How can an antibody grip a site made mostly of loops, where charged side chains and exposed backbone lie beside a few nonpolar strand residues? That is the problem posed by this peptidase S24/S26A/S26B/S26C domain-containing protein from Hydrocarboniphaga effusa.

Target sequence: MDDVGISAIDIDRQLVRFPSRTFVAQIEGESMIEAGLLDKDFVVAERESHCRHGDIVVALVDGSVTVKYLRDENGEVFLRPANKAHTDIRPKRELQILGLVVGSFRKMV

Starting antibody Fv: VH: QVQLQESGPGLVKPSQTLSLSCTVSGGSVDDSDYYWSWIRQYPGKGLEWIGYIKNSESTNYNPSLKSRITISQHTSENQFSLKLNSVTVADTAVYYCARIVRPSVQSIYLDIWGQGTMVTVSS VL: QSVLTQPPSASGSPGQSVTISCTGTSSDVSLMNFVSWYQHHPGKAPKLIISEVSKRPSGVPDRFSGSKSGNTASLTVSGLQAEDEAEYYCSSVTFQGHIVFGGGTKLTVL

Structure prediction before any mutation:
Amino acid sequence: MDDVGISAIDIDRQLVRFPSRTFVAQIEGESMIEAGLLDKDFVVAERESHCRHGDIVVALVDGSVTVKYLRDENGEVFLRPANKAHTDIRPKRELQILGLVVGSFRKMV
Amino acid sequence: QVQLQESGPGLVKPSQTLSLSCTVSGGSVDDSDYYWSWIRQYPGKGLEWIGYIKNSESTNYNPSLKSRITISQHTSENQFSLKLNSVTVADTAVYYCARIVRPSVQSIYLDIWGQGTMVTVSS
Amino acid sequence: QSVLTQPPSASGSPGQSVTISCTGTSSDVSLMNFVSWYQHHPGKAPKLIISEVSKRPSGVPDRFSGSKSGNTASLTVSGLQAEDEAEYYCSSVTFQGHIVFGGGTKLTVL
Repeated sequence: MDDVGISAIDIDRQLVRFPSRTFVAQIEGESMIEAGLLDKDFVVAERESHCRHGDIVVALVDGSVTVKYLRDENGEVFLRPANKAHTDIRPKRELQILGLVVGSFRKMV
Repeated sequence: QVQLQESGPGLVKPSQTLSLSCTVSGGSVDDSDYYWSWIRQYPGKGLEWIGYIKNSESTNYNPSLKSRITISQHTSENQFSLKLNSVTVADTAVYYCARIVRPSVQSIYLDIWGQGTMVTVSS
Repeated sequence: QSVLTQPPSASGSPGQSVTISCTGTSSDVSLMNFVSWYQHHPGKAPKLIISEVSKRPSGVPDRFSGSKSGNTASLTVSGLQAEDEAEYYCSSVTFQGHIVFGGGTKLTVL
């Protein structure tokens, strides 16, 4: 079958709103599989964007970097995996929200 | 135009409970977009956050004061209140109420303040 | 020691620019992502002058500006006027939802 109008798209323009404050991180593990984020997937994240309850964030929590749902209950912030086999992460010492996840991509080869 | 006004006694004896009210006009204290906060300033010192409330049940308090604080919302009077138990001379301060805007978990600001009310704790 | 550190005083002559700093005392740089600034004339209500680092509420003169770099936020008052003599406080929120204020800076207009 010959091509029928396939055009190139620019991934940077589709995923990156603010190049100077956007970074990519790679998923390790299976804590977000129910959100469709698999091991070795890449997430596109924005520093200094508003992050709210229900957003997916890249965060540093108690010395570890992770990608999780952000939860806000009465001003108290914690992280929730998208995997029933994993439990919520409630910070003991620190929580830094490194970025708002705005997109993801997966390399097949 | 939303305005906030503190009210309550200016003099309280040690060991008693300080009770203050903040009247909201031009808006509604049960507006789910906002938190309602108490702040104080010691004579010659800086600002100290006391606590805030949203929706009558969602409170958060300064840990240094938490055991002595109750903040309540009184929708029928369009007010919210502060009770501070077991006061000492160290609780002498100007007390402010303020409206909080919280666009995100990391972003918070107090966009409207009351004029403040001086409370002296003295025998 | 306070979570946010400000110089206790600053001064400038009319027409000059003055910058007041606000530095986080922890390694958590994200604490400074959305700092707010308040102006307080004694005997009056404090007034929000900058939200979210650099946003000016309606009615705040454009000679007030905010910025940040790393773990430090800055308030700049340009074209200094006598009425700018006041106390200035920065503020942020911790992950526990606790509001913190800097110690305040007394700005004197010479």

Every structure and effect on binding here comes from computational prediction, not measurement. Residues are numbered sequentially along each chain, without an antibody scheme.

At the start, heavy-chain CDR3 lies against the target's His50 to Arg52 and reaches its Leu70, Asp72 and Val77. The light chain meets target Glu48 to His50 and the segment around target Arg93. Each trial alters the parent sequence, meaning the best design so far.

What happens with isoleucine in place of light-chain Phe34?

Predicted binding is essentially unchanged, and the parent sequence stays. The CDR1 ring rests against target Ser49 and His50, whereas isoleucine makes no lasting contact, and light-chain Lys68 loses its salt bridge to target Glu48. New hydrogen bonds from heavy-chain Gln106 to the backbone of target Ser49 and Cys51 may compensate.

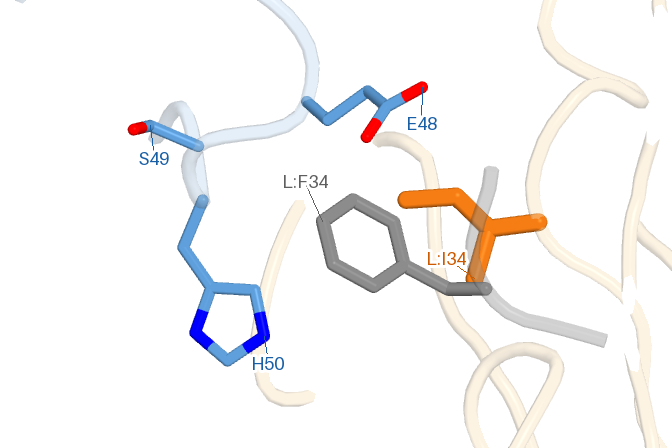
Isoleucine (orange) in place of light-chain Phe34 (gray), with target Glu48, Ser49 and His50 (blue). Here and below, any dashes link polar atoms that lie close in one sampled model; the text counts only contacts that most of the models share.

How does asparagine fare in place of light-chain Phe95?

The modelled interface holds about level, so the swap is set aside. In CDR3, phenylalanine spans target Pro91 and Arg93 to Leu95. Asparagine instead touches target Leu95 and Ile97 and hydrogen-bonds to the former's backbone. This apparently offsets the lost ring contacts and the lost backbone bonds to target Gly75 and Val77.

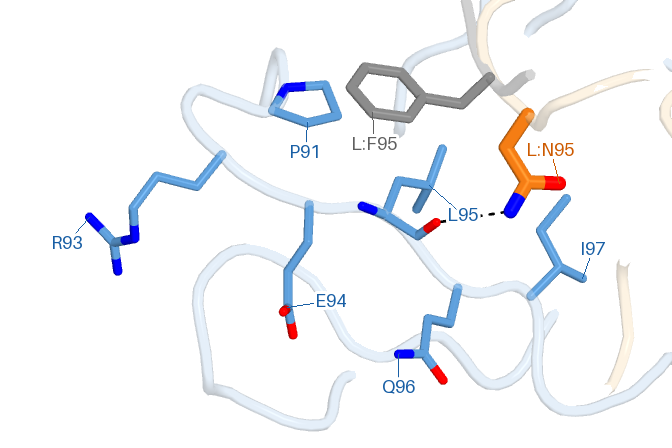
Asparagine in place of light-chain Phe95, with target Pro91 and Arg93 to Ile97.

What follows from asparagine in place of light-chain Val53?

This swap is predicted to strengthen binding and enters the parent sequence. Neither residue at this CDR2 position keeps contact with the target, so the effect is probably indirect. Heavy-chain Ser104 gains a hydrogen bond to target His50, and heavy-chain Gln106 to the backbone of target Ser49, though the contacts do not show why.

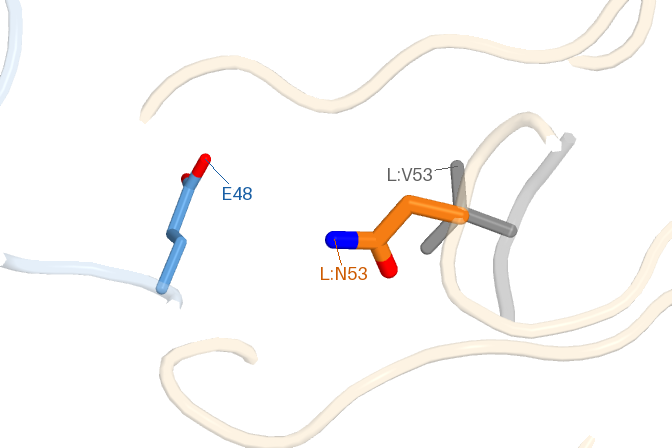
Asparagine in place of light-chain Val53, with target Glu48.

What does threonine do in place of heavy-chain Ser107?

Predicted binding is reduced, and serine stays. This CDR3 serine only grazes target His50, while threonine presses against it. The added methyl group may crowd the histidine or strain the loop, but the contacts alone do not explain the loss.

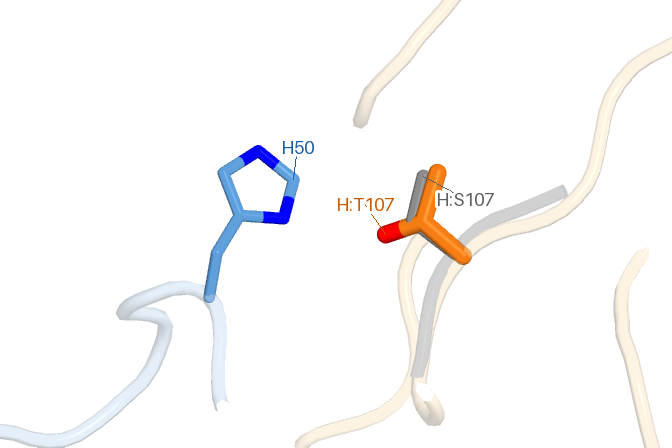
Threonine in place of heavy-chain Ser107, with target His50.

How does the complex respond to glycine in place of heavy-chain Pro103 and aspartate in place of heavy-chain Ser104?

The pair is predicted to destabilize the complex greatly and is dropped. Glycine loses proline's contact with target His50 and its backbone hydrogen bond to target Arg52. Aspartate still touches target His50 but no longer hydrogen-bonds to it, and heavy-chain Gln106 releases the target's backbone. A floppier CDR3 or the new charge could be responsible.

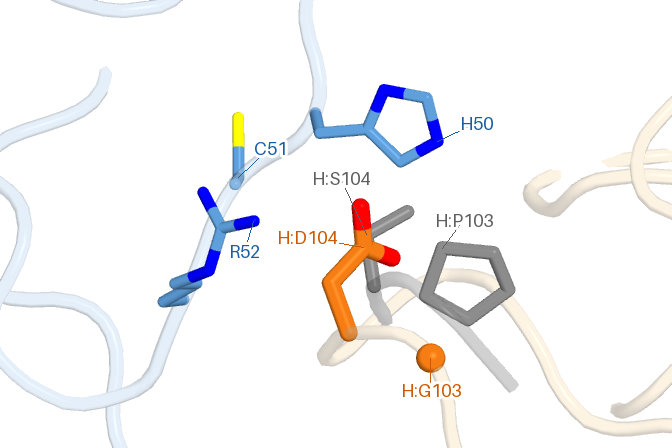
Glycine and aspartate in place of heavy-chain Pro103 and Ser104, with target His50, Cys51 and Arg52.

What about glutamine in place of heavy-chain Ser104?

The modelled interface deteriorates, leaving the parent sequence as it is. Glutamine touches target His50 without serine's hydrogen bond and loses contact with target Cys51. The antibody shifts, giving heavy-chain Arg102 a salt bridge to target Asp72 but breaking the bonds from heavy-chain Gln106 to the target's backbone. The longer side chain probably fits this spot poorly.

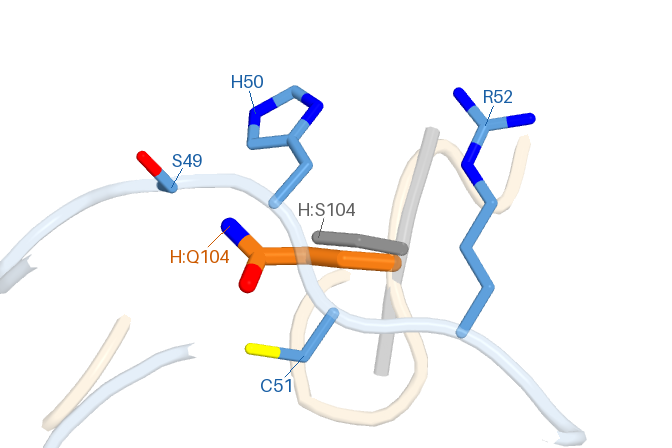
Glutamine in place of heavy-chain Ser104, with target Ser49 to Arg52.

What comes of tryptophan in place of light-chain Phe95 and leucine in place of light-chain Gly97?

Predicted binding is improved, and both swaps are carried forward. Tryptophan covers the same target residues as phenylalanine, adds target Lys92 and hydrogen-bonds to the backbone of target Arg93. Leucine meets target Val77, where the parent sequence's glycine has no stable contact, and heavy-chain Arg102 forms a salt bridge with target Asp72. Burying more nonpolar surface plausibly helps, though neither swap can be credited alone.

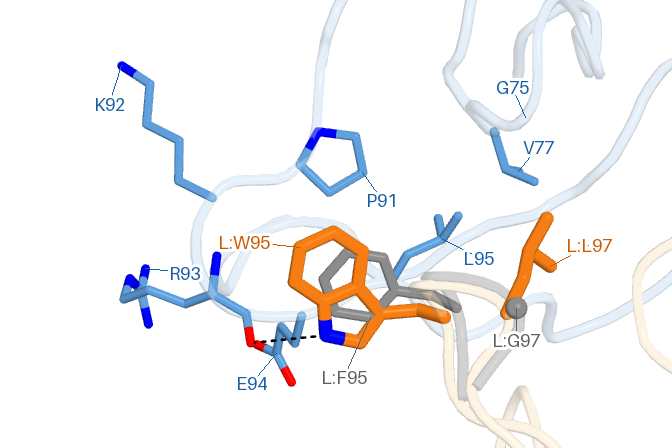
Tryptophan and leucine in place of light-chain Phe95 and Gly97, with target Gly75, Val77 and Pro91 to Leu95.

What is the effect of phenylalanine in place of light-chain Leu31?

Predicted binding hardly moves, so leucine remains. It brushes target Leu95, and phenylalanine merely brushes target Ile97, while light-chain Ser30 loses touch with target Gln96. This CDR1 position seems too peripheral for a ring to add much.

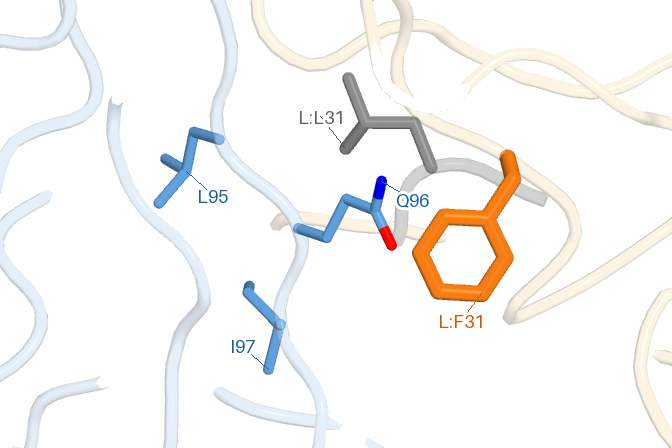
Phenylalanine in place of light-chain Leu31, with target Leu95, Gln96 and Ile97.

How do aspartate in place of heavy-chain Gln106 and alanine in place of heavy-chain Ser107 fare together?

They leave predicted binding about the same and are not kept. Glutamine's amide hydrogen-bonds to the backbone of target Ser49 and Cys51, whereas aspartate, lacking a side-chain donor, only skims target Ile97. Alanine gives up serine's faint contact with target His50. A new hydrogen bond from light-chain Asn33 to the backbone of target Ile97 may help balance the losses.

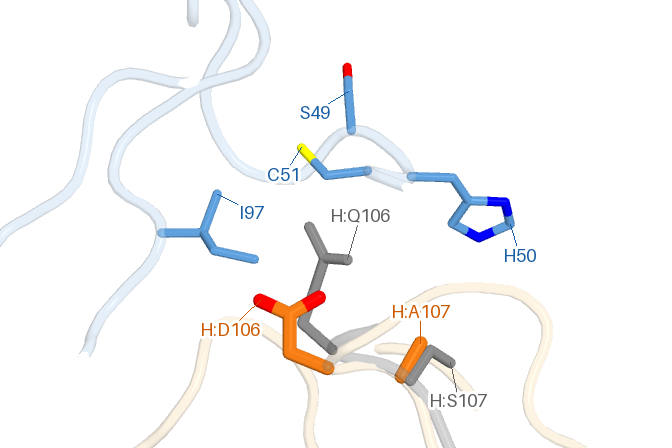
Aspartate and alanine in place of heavy-chain Gln106 and Ser107, with target Ser49 to Cys51 and Ile97.

What happens with glutamine in place of heavy-chain Arg102 and glycine in place of heavy-chain Ser107?

The modelled interface deteriorates sharply, and the parent sequence stands. Neutral glutamine cannot keep the salt bridge to target Asp72, and glycine leaves target His50. The antibody also shifts, and heavy-chain Val105 parts from target Asp72 and Ile97. The missing charge is a likely cause, but glycine's flexibility may contribute.

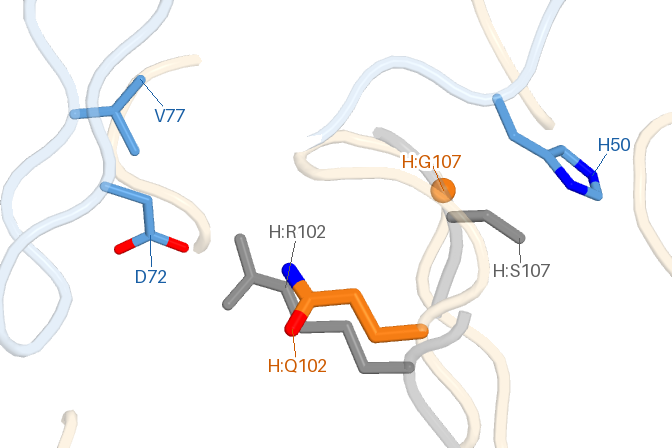
Glutamine and glycine in place of heavy-chain Arg102 and Ser107, with target His50, Asp72 and Val77.

What results from lysine in place of heavy-chain Val105 and leucine in place of light-chain Asn53?

These swaps are predicted to weaken binding severely and are discarded. The variant cannot be placed reliably on the target, so its contacts are unknown. In the parent sequence, valine nestles among target Cys51, Leu70, Asp72, Val77 and Ile97, while asparagine just reaches target Glu48. A long, charged lysine probably suits valine's mostly nonpolar pocket badly, although removing the helpful asparagine may matter too.

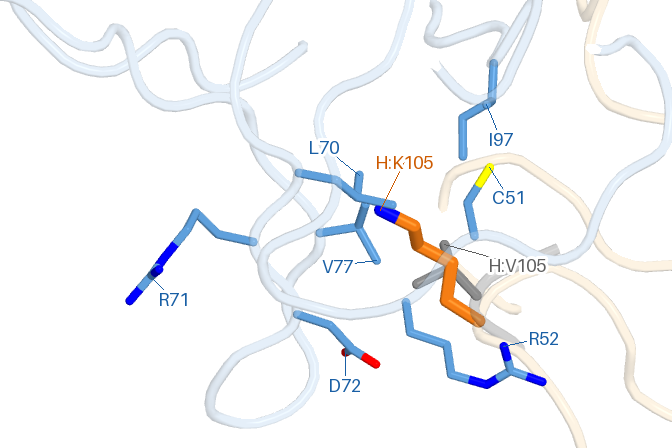
Lysine in place of heavy-chain Val105, overlaid on the parent sequence's pose, with target Cys51, Leu70, Asp72, Val77 and Ile97.

What do serine in place of heavy-chain Asp30 and asparagine in place of heavy-chain Gln106 do?

Together they are predicted to stabilize the complex, and both join the parent sequence. The CDR1 position makes no persistent contact before or after. Asparagine keeps the hydrogen bonds to the backbone of target Ser49 and Cys51 but no longer leans on target His50. Light-chain Asn33 gains a bond to the backbone of target Ile97, while heavy-chain Ser104 loses its bond to target His50. A shorter amide may be easier to hold in position, but its share of the gain is not isolated.

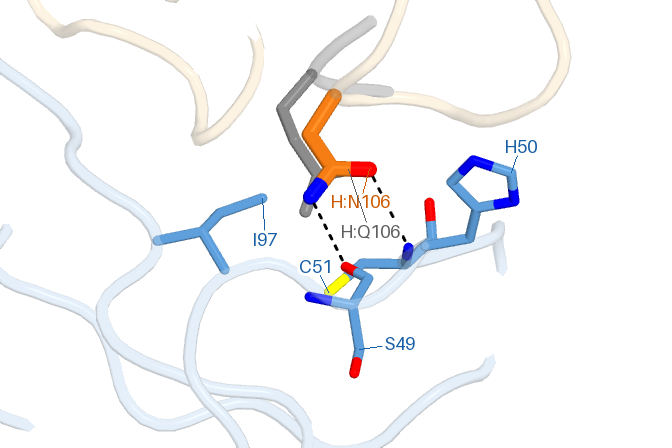
Asparagine in place of heavy-chain Gln106, with target Ser49 to Cys51 and Ile97.

How does proline fare in place of heavy-chain Arg102?

Predicted binding is greatly reduced, so arginine stays. The salt bridge to target Asp72 disappears, heavy-chain Val105 stops resting against target Cys51, and light-chain Asn33 loses its bond to target Ile97. As with glutamine here, the result suggests that the charge pair matters, though proline may also distort the loop.

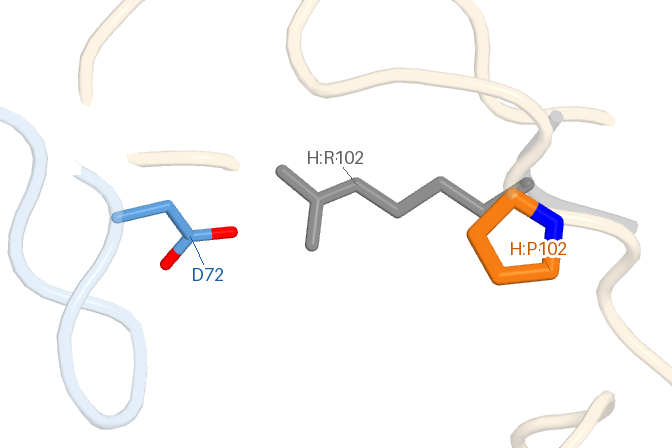
Proline in place of heavy-chain Arg102, with target Asp72.

What about isoleucine in place of heavy-chain Val105?

The modelled interface is much the same, and valine is retained. Isoleucine preserves the backbone pairing with target Cys51 and the contacts with target Arg52, Leu70, Asp72 and Val77. The pocket seems to accept a slightly larger branched hydrocarbon without rewarding it.

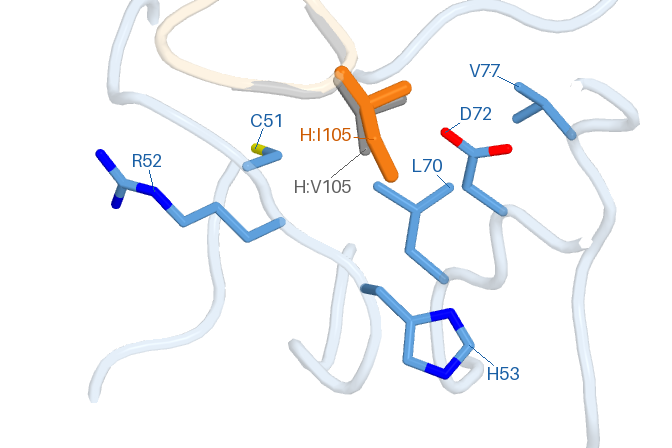
Isoleucine in place of heavy-chain Val105, with target Cys51, Arg52, Leu70, Asp72 and Val77.

What follows from serine in place of heavy-chain Asn106 and asparagine in place of light-chain Phe34?

The combination is predicted to weaken binding greatly and is rejected. Serine loses the amide's bonds to the backbone of target Ser49 and Cys51, and asparagine loses the ring's contacts with target Glu48 to His50. The salt bridge from light-chain Lys68 to target Glu48 also goes. Earlier trials tolerate lost contacts at either position, so perhaps this target loop can spare either partner but not both, although those trials use different replacements.

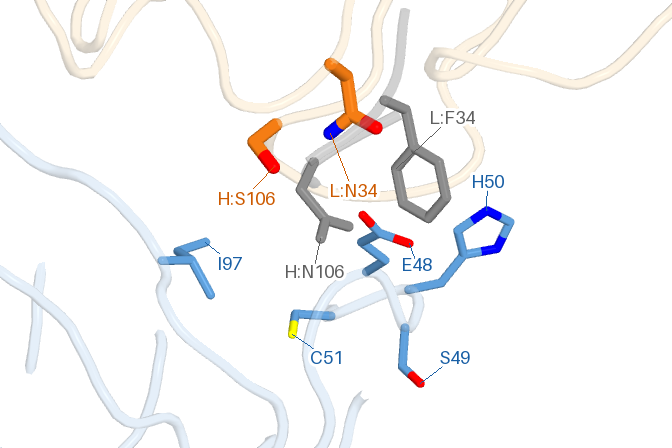
Serine in place of heavy-chain Asn106 and asparagine in place of light-chain Phe34, with target Glu48 to Cys51 and Ile97.

The best design overall carries light-chain Asn53, Trp95 and Leu97 with heavy-chain Ser30 and Asn106, and its predicted binding is greatly improved over the start.

Final sequence: VH: QVQLQESGPGLVKPSQTLSLSCTVSGGSVSDSDYYWSWIRQYPGKGLEWIGYIKNSESTNYNPSLKSRITISQHTSENQFSLKLNSVTVADTAVYYCARIVRPSVNSIYLDIWGQGTMVTVSS VL: QSVLTQPPSASGSPGQSVTISCTGTSSDVSLMNFVSWYQHHPGKAPKLIISENSKRPSGVPDRFSGSKSGNTASLTVSGLQAEDEAEYYCSSVTWQLHIVFGGGTKLTVL

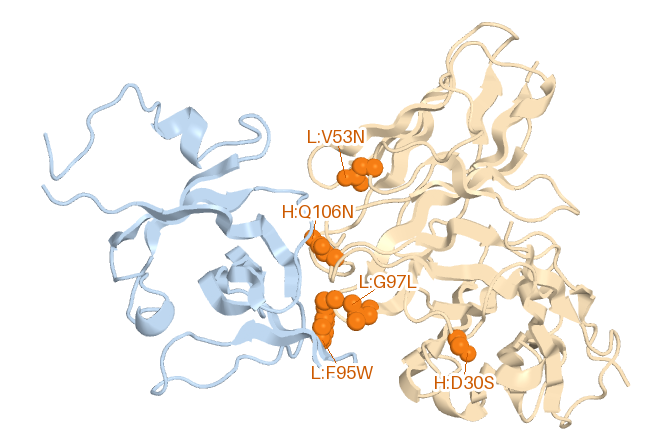
The whole final complex, with the target pale blue, the antibody pale orange and side chains that differ from the start as orange spheres.

Against this target, the predictions favor an interface built around heavy-chain CDR3. That means heavy-chain Arg102 opposite target Asp72, rigid Pro103 and small Ser104 of the heavy chain against target His50, and a branched nonpolar residue at heavy-chain position 105 beside target Leu70 and Val77. An amide at heavy-chain position 106 suits the backbone of target Ser49 and Cys51.

On the light chain, they favor asparagine at position 53, apparently indirectly, and tryptophan at 95 together with leucine at 97, covering the target's Pro91 to Leu95 and Val77. Light-chain Phe34, Glu52 and Lys68 complete the modelled grip on target Glu48 to His50.

The predictions argue against enlarging heavy-chain Ser104 or Ser107 and against losing heavy-chain Arg102. With less certainty, because the swaps come in pairs, they also disfavor glycine at heavy-chain position 103, a charge at heavy-chain position 105, and removing the heavy-chain Asn106 amide together with the light-chain Phe34 ring.